# Antibody swaps against an Hsp20/alpha crystallin family protein

The target was an Hsp20/alpha crystallin family protein from Calditrichota bacterium.

Target sequence: MTDPKHHSLKPATSTSLQLISPVRADLLPRPRYYLVPEVEIIATAQEILLIIDMPGVPDEWLDVVLDRDQLTVEGIVRMPAEIAANERHFFAFRRQFRIEESIDRRKVSGSFRDGELRIHLPRQDGAKPVKIRIK

Starting antibody Fv, numbered sequentially along each chain: VH: DVQLKQSGPGLVQPSQSLSITCTVSGFLLTNQKIHWVRQSPGKGLEWLGVIRFDGKTKYNAAFISRLTISKDNSKSQVFFKMNSLQANDTGIYYCGRILILSKNDYWGQGTSVTVSS VL: DIQMTQTTSSLSASLGDRVTISCRASQDEVILLNWYQQKPDGTVKLLIYYTGLLGSGVPSRFSGSGSGTDYSLTISNLEQEDIATYFCQQLYSYPFTFGGGTKLEIK

Predicted structure:
Amino acid sequence: MTDPKHHSLKPATSTSLQLISPVRADLLPRPRYYLVPEVEIIATAQEILLIIDMPGVPDEWLDVVLDRDQLTVEGIVRMPAEIAANERHFFAFRRQFRIEESIDRRKVSGSFRDGELRIHLPRQDGAKPVKIRIK
Amino acid sequence: DVQLKQSGPGLVQPSQSLSITCTVSGFLLTNQKIHWVRQSPGKGLEWLGVIRFDGKTKYNAAFISRLTISKDNSKSQVFFKMNSLQANDTGIYYCGRILILSKNDYWGQGTSVTVSS
Amino acid sequence: DIQMTQTTSSLSASLGDRVTISCRASQDEVILLNWYQQKPDGTVKLLIYYTGLLGSGVPSRFSGSGSGTDYSLTISNLEQEDIATYFCQQLYSYPFTFGGGTKLEIK
């Protein structure tokens, strides 16, 4: 074994999240101001798990799209009142991933709760071996 | 190329159920949301509901008691079922991929539904 | 529910004209608002999203604007292919309601 614990890929170092501040809010074009969400990537022999942190995104404003091999995640949030002069300003979390050919895209699943998006990307190698149990 | 193709009966007796199948191609349904919209002479365009990437559904409150949306990801199909149809349910029913901050959306060709009295 | 009102149900204009179609929301600062073109054959196309951003492949003679409760779609240099019905839709909260539509005809 090359790694001491298991065959998973190390979680990717998250890209820095740019915060929108009141002083710089007018430098971001409406409606194109985006933040890159923090992402943890956990790879095992069975799957790749994406854990994407998008605090404040409501269910209505989350879009997840997989077109061919490109996974796009986008979540909209209303700007906090302390930063915006009024509540009409929005920002969006957006992140894109290229999905490996080894992923069984038909079995992709996910959940979203409390601003945390989890996406399960199972590998194609088919069903796990059936183990006949002997008592 | 992205397509949404609809199938289902066009003529329905009063009090019966409407079933429409939306078959998608050019993208994978497994992590995609699909909306349902109808167009009727009396009420114009109405949003009926959505099935989300995670399989959860949201329905327009006016239809929640008689509407079920479901999907089969392996067949790339979304199923629309509405019970207890009446004459004012006559119209064109659409499935669509509608994203909030996207320059693209995609609509099915529509299913013309007539509820005869 | 948020109501979307297009008070003008029908509009006639000449080729080359500039046309403005209005949409009013029952709630302030919706901003998550789309405009659609429905051709006579029933085909629906996204023209504008997020109040003012052009949809894919949409000619620059189309533009959208608005704030507060008042939103508009503008068509400059009207062409024959622009004969259609135009709808606004809010995407702020479920149900994602539509305006009643504005039918555009060429004189």

All structures and binding changes came from a computational model, not from measurement.

## Positions 52 and 53 in the CDR2 loops

The first variant swapped light-chain G to L at position 52 and was predicted to bind far worse than the starting baseline. The glycine had no steady target contact, and the model could not place the variant reliably, so contacts did not explain the loss. Glycine stayed.

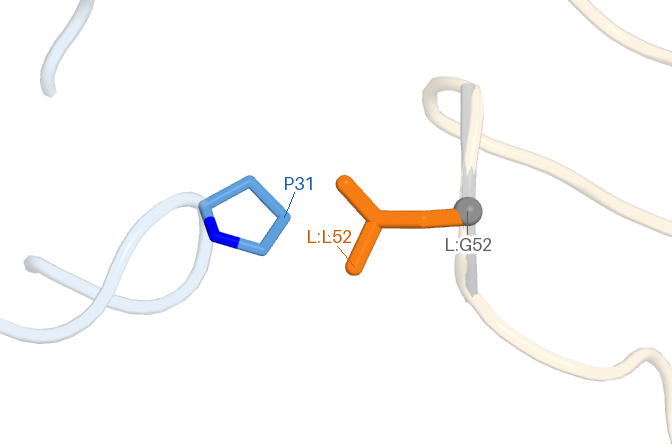
Light-chain G to L at position 52, overlaid on the earlier pose near target P31, with the old residue gray, the new orange and the target blue. Only one of the repeated predictions is pictured each time, with dashes for its possible hydrogen bonds; the description keeps to bonds found in a majority of the models.

Heavy-chain F to L at position 53 was expected to reduce affinity greatly. The ring had rested against target L62, V64, G110, S111 and L117, whereas the leucine variant had no trustworthy pose. In this background, the larger side chain may have helped seat the antibody. The swap was dropped.

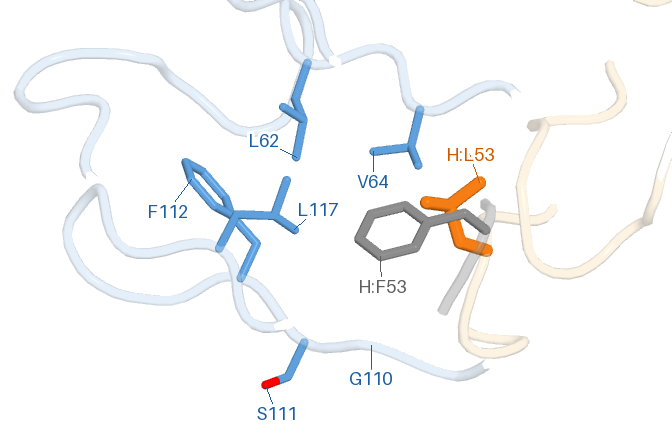
Heavy-chain F to L at position 53, overlaid on the earlier pose among target L62, V64, G110 and L117.

With heavy-chain R to I at position 52, the antibody was predicted to bind better. Arginine had formed a salt bridge with target D59, while isoleucine made no lasting contact. Heavy-chain K33 traded its salt bridge with target D63 for a hydrogen bond to the D59 backbone, and heavy-chain L28 and N31 gained bonds to the backbone of target L66 and G110, respectively. The benefit may have come from these neighbors. This variant became the baseline.

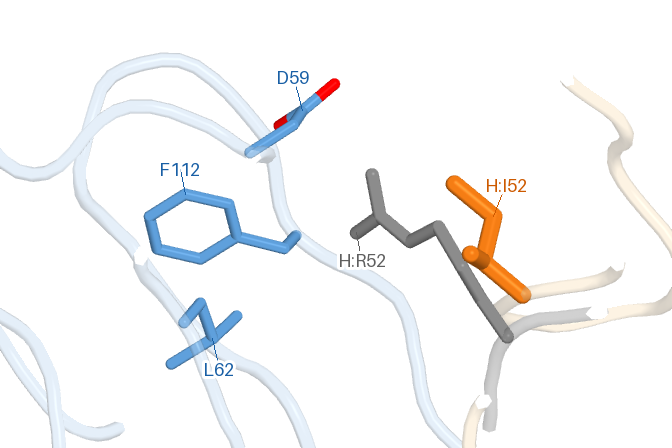
Heavy-chain R to I at position 52, with target D59, L62 and F112.

## CDR-H1 and the target's strands

Four swaps came together: heavy-chain G to R at position 26 and L to Q at position 101, and light-chain L to F at position 32 and F to L at position 96. By the model, this variant was far less likely to bind, and it was discarded.

Heavy-chain Q101 hydrogen-bonded to target E74 but lacked leucine's contact with P31, and heavy-chain R26 found no steady partner. Light-chain F32 reached beyond target W61 to I76 and F90, while light-chain L96 lost target E60. Despite gains elsewhere, the recent bonds to target L66 and G110 vanished, as did a salt bridge to D67. No single swap could be blamed.

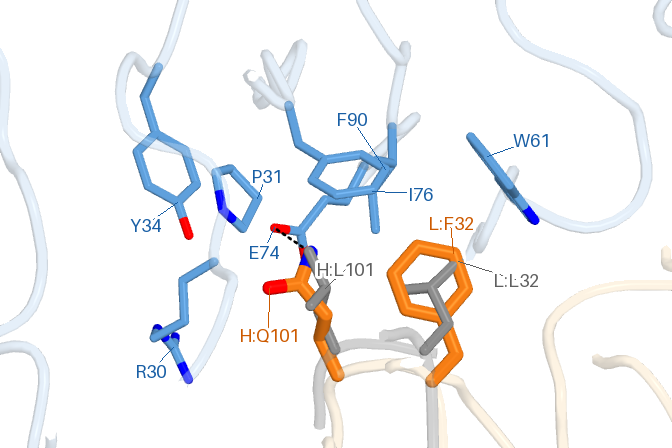
Heavy-chain L to Q at position 101 and light-chain L to F at position 32, with target W61, E74, I76 and F90.

Heavy-chain N to I at position 31 was expected to enhance affinity. Asparagine had touched target V64 and hydrogen-bonded to the G110 backbone. Isoleucine lay against target V64, L66, V108 and S109, a largely nonpolar patch that probably suited its branched hydrocarbon. Heavy-chain T30 now bonded to target G110 backbone to backbone, although heavy-chain L28 lost its hold on target L66 and R105. The swap was carried forward.

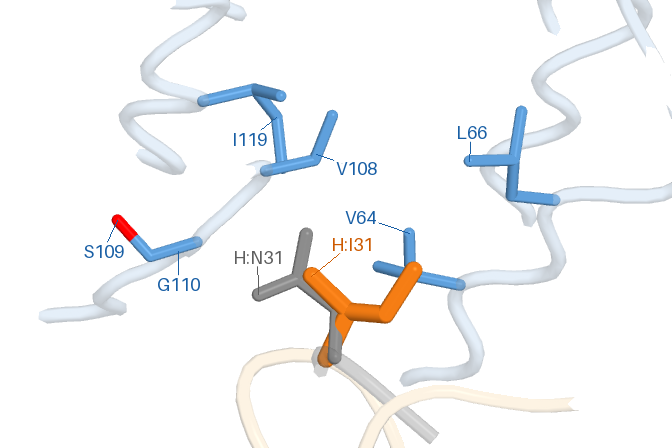
Heavy-chain N to I at position 31, with target V64, L66, V108 and S109.

## Around target R78, P29 and D59

Light-chain E to D at position 29 left predicted binding about the same. Glutamate had only grazed target R78 and R88, whereas aspartate made a salt bridge and a backbone hydrogen bond with R78. The cost of pulling charged groups out of water may have offset these bonds. The baseline kept glutamate.

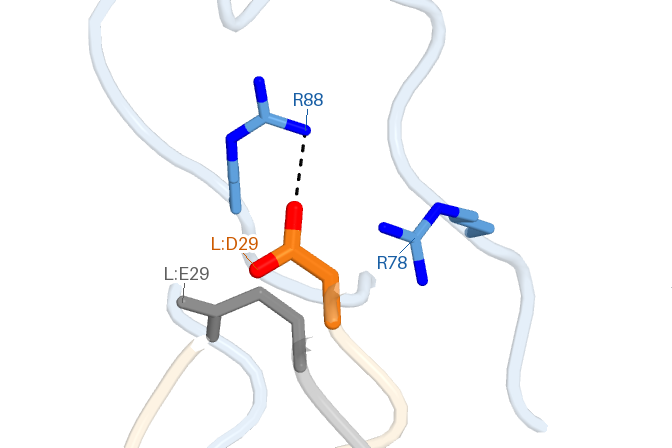
Light-chain E to D at position 29, with target R78 and R88.

Light-chain G to L at position 52, tried again on the current baseline, was expected to leave affinity essentially unchanged. Both residues merely brushed target P29, while heavy-chain I100 shifted its packing from target I76 to D63. The swap was not kept, but its earlier penalty apparently depended on the surrounding sequence.

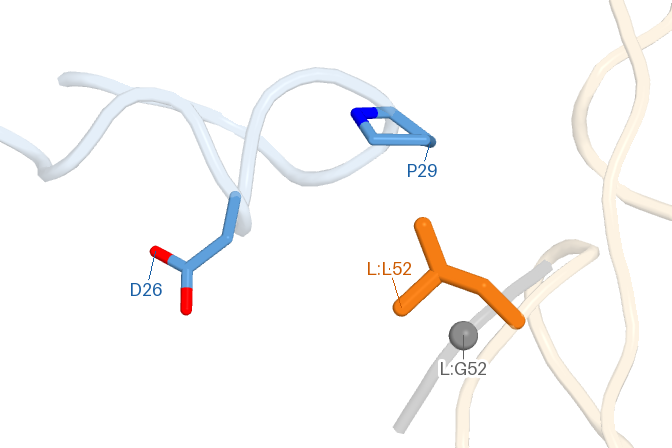
Light-chain G to L at position 52, with target D26 and P29.

A variant with heavy-chain I to K at position 52 was predicted to bind about as well as the baseline. Isoleucine had scarcely reached target D59, and lysine restored both packing and a salt bridge there. Together with the arginine result, this suggested that pairing with D59 offered little by itself. Isoleucine remained.

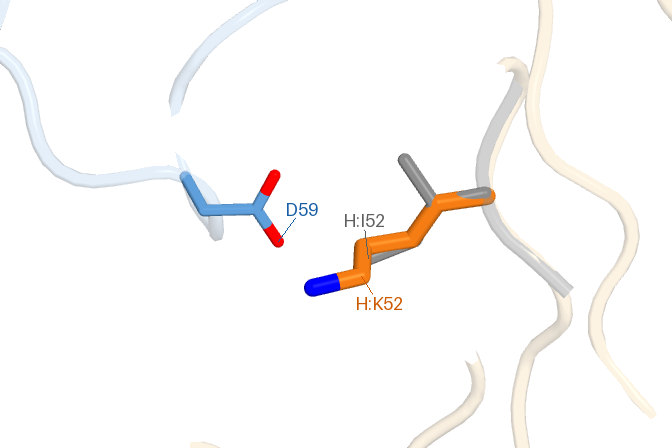
Heavy-chain I to K at position 52, beside target D59.

## The central strand and its flanks

The next variant combined heavy-chain I to T at position 31, Q to A at position 32 and I to P at position 100 with light-chain L to I at position 32. It was predicted to bind far worse and was set aside.

Heavy-chain T31 kept target V108 and S109 but lost V64 and L66, and heavy-chain A32 could not make glutamine's hydrogen bond to the target V64 backbone. Heavy-chain P100 lost packing on target I76 and a backbone hydrogen bond to D63, consistent with proline's missing amide hydrogen. Light-chain I32 kept target W61 but lost I76. A weaker grip on these strands was a plausible cause, though no swap was isolated.

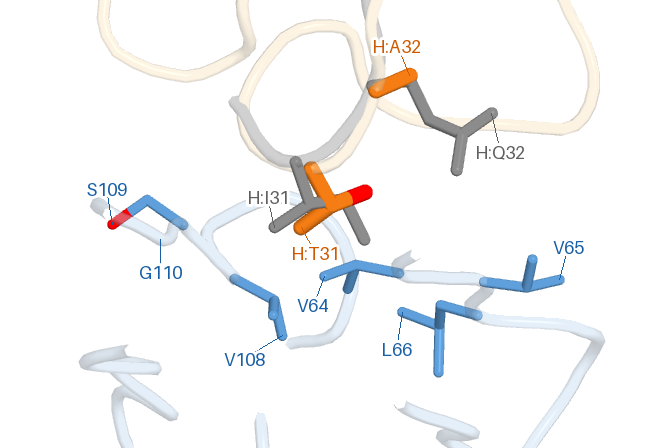
Heavy-chain I to T at position 31 and Q to A at position 32, with target V64, V65, L66 and V108.

Light-chain I to E at position 31 made binding neither more nor less likely, by the model. Isoleucine had skimmed target P29 and F90. In the variant, both the glutamate and light-chain L32 settled against F90, apparently too small a gain to matter. The baseline stood.

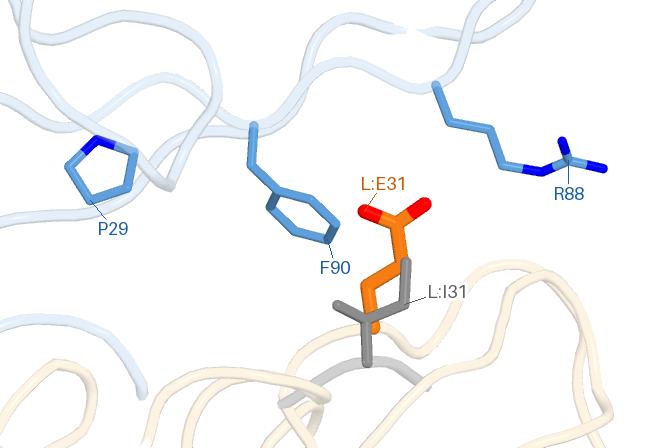
Light-chain I to E at position 31, with target P29, R88 and F90.

Predicted affinity held steady with heavy-chain T to S at position 30. Both residues hydrogen-bonded to the backbone of target V108 and G110 and lay against S109. Serine retains the hydroxyl, so threonine's extra methyl seemed dispensable. The swap was not adopted.

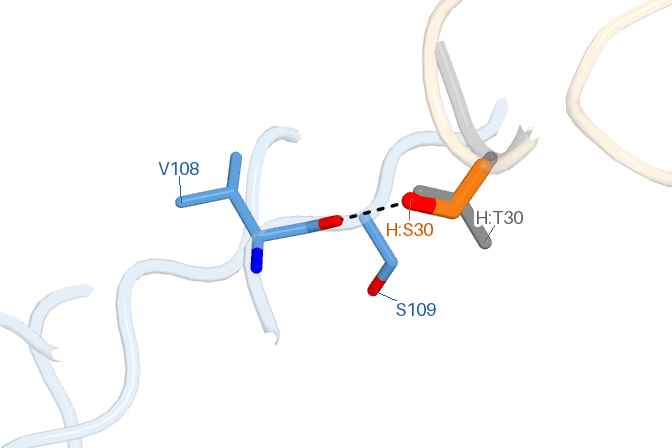
Heavy-chain T to S at position 30, with target V108 and S109.

Light-chain L to I at position 53 was expected to make little difference to affinity. Leucine had made glancing contact with target R30, and isomeric isoleucine fitted against both P29 and R30. Extra packing on this loop seemed to be worth little, and leucine stayed.

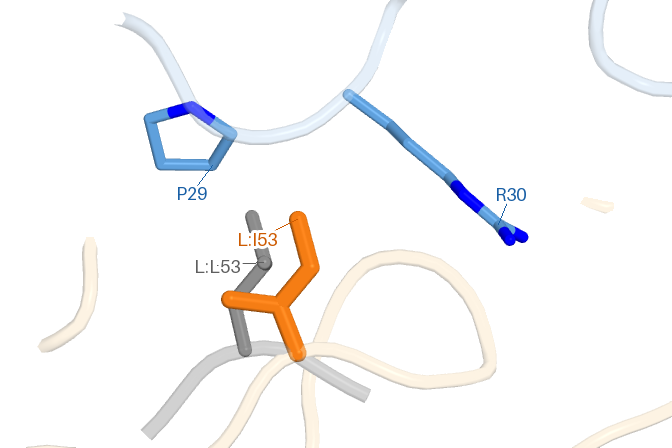
Light-chain L to I at position 53, with target P29 and R30.

## CDR-H2 and CDR-L1

Another variant joined heavy-chain I to K at position 52 and F to L at position 53 with light-chain I to E at position 31 and L to I at position 32. It was predicted to bind better, and all four swaps entered the baseline.

Heavy-chain K52 lay against target D59, this time without a salt bridge, and light-chain Y94 gained a hydrogen bond to that aspartate. Light-chain E31 paired with the positive charge of target R88 and touched F90. Other contacts shrank: heavy-chain L53 retained only target G110 from phenylalanine's broad patch, and light-chain I32 kept target W61 but not I76.

The new polar contacts may have outweighed the lost packing, but no swap could take the credit. Alone, the lysine and glutamate had been neutral, and the leucine had been very damaging on the starting design. Single swaps were thus a poor guide to this combination.

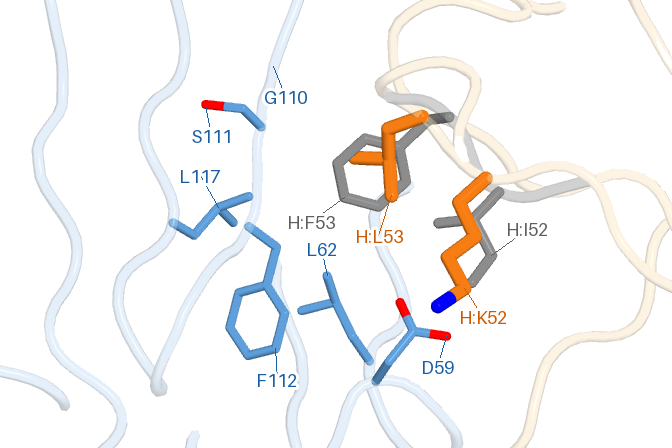
Heavy-chain F to L at position 53 and I to K at position 52, with target D59, L62, G110 and F112.

## Across the heavy-chain and light-chain loops

Heavy-chain L to I at position 28 produced no clear change in expected affinity. Leucine had contacted target R106 and V108. Isoleucine kept only V108, which heavy-chain I31 no longer touched. This edge seemed to tolerate modest repacking, and the baseline was retained.

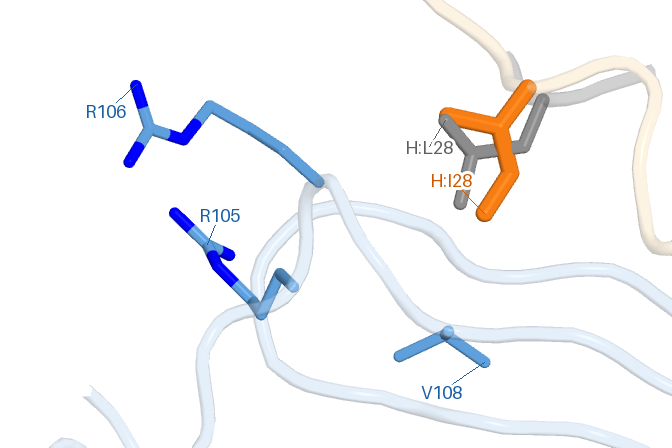
Heavy-chain L to I at position 28, with target R105, R106 and V108.

With heavy-chain I to V at position 100, binding was about equally likely, by the model. Valine lost packing against target D63 but preserved the backbone hydrogen bond to it, along with contacts to W61 and I76. The shorter branched side chain apparently did the essential work. It was not carried forward.

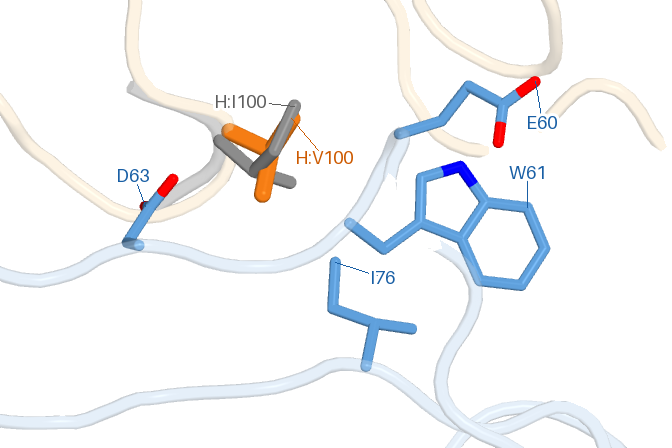
Heavy-chain I to V at position 100, with target W61, D63 and I76.

The variant with light-chain Y to V at position 94 was predicted to bind much like the baseline. Tyrosine's hydrogen bond to target D59 disappeared, and contact with E60 became faint. Heavy-chain K33 and K58 may have compensated, gaining a hydrogen bond to the target E60 backbone and a salt bridge to its side chain, respectively. Tyrosine stayed.

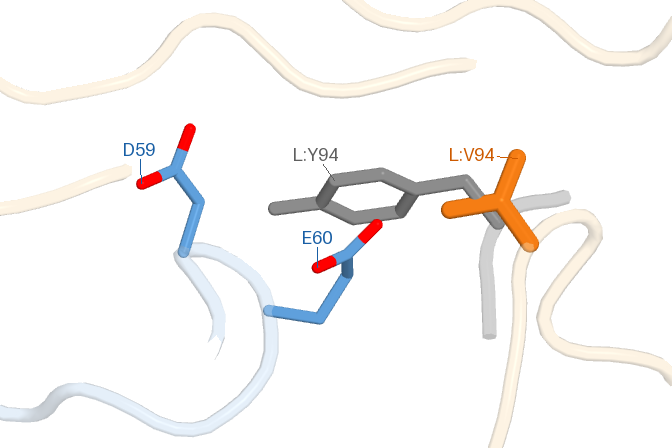
Light-chain Y to V at position 94, with target D59 and E60.

Heavy-chain L to P at position 28 and L to Y at position 53 were combined with light-chain E to T at position 31 and G to K at position 52. The set was expected to reduce affinity sharply and was rejected. The antibody took a different pose, with heavy-chain P28 on target E82 and heavy-chain Y53 on target P55, instead of around V108 and G110. Light-chain T31 lost target R88 and F90, and light-chain K52 had no stable partner. Which swap displaced the antibody remained unresolved.

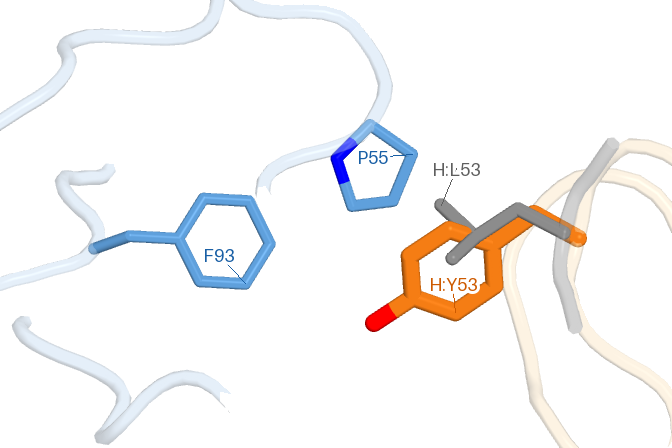
Heavy-chain L to Y at position 53, with the old binder overlaid on the new pose near target P55 and F93.

## The whole interface

The best design was predicted to bind far better than the start. It carried heavy-chain I31, K52 and L53 with light-chain E31 and I32.

Final sequence: VH: DVQLKQSGPGLVQPSQSLSITCTVSGFLLTIQKIHWVRQSPGKGLEWLGVIKLDGKTKYNAAFISRLTISKDNSKSQVFFKMNSLQANDTGIYYCGRILILSKNDYWGQGTSVTVSS VL: DIQMTQTTSSLSASLGDRVTISCRASQDEVEILNWYQQKPDGTVKLLIYYTGLLGSGVPSRFSGSGSGTDYSLTISNLEQEDIATYFCQQLYSYPFTFGGGTKLEIK

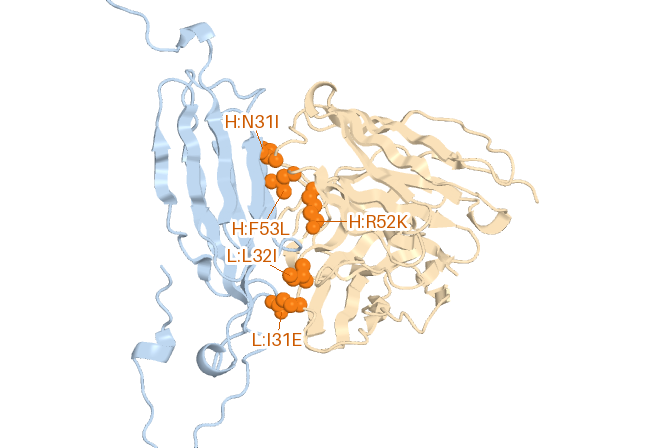
The final complex, with the target pale blue, the antibody pale orange and side chains that differ from the start as orange spheres.

The predictions favored nonpolar side chains on the target's strands, secured by hydrogen bonds involving backbone atoms. The clearest case was isoleucine at heavy-chain position 31, against target V64, L66 and V108. Heavy-chain position 100 accepted isoleucine or valine against target W61 and I76, flanked by two leucines. Threonine or serine at heavy-chain position 30, together with heavy-chain Q32 and K33, bonded to the target backbone, while light-chain I32, L91 and Y92 held target W61.

At the edges, the model favored light-chain glutamate near target R88 and heavy-chain lysine near target D59 only within a combination, and single swaps that placed a salt bridge there brought no clear gain. It disfavored shrinking heavy-chain F53 alone in the starting design, and sets of swaps that stripped backbone hydrogen bonds and strand packing or put proline into the contacting heavy-chain loops.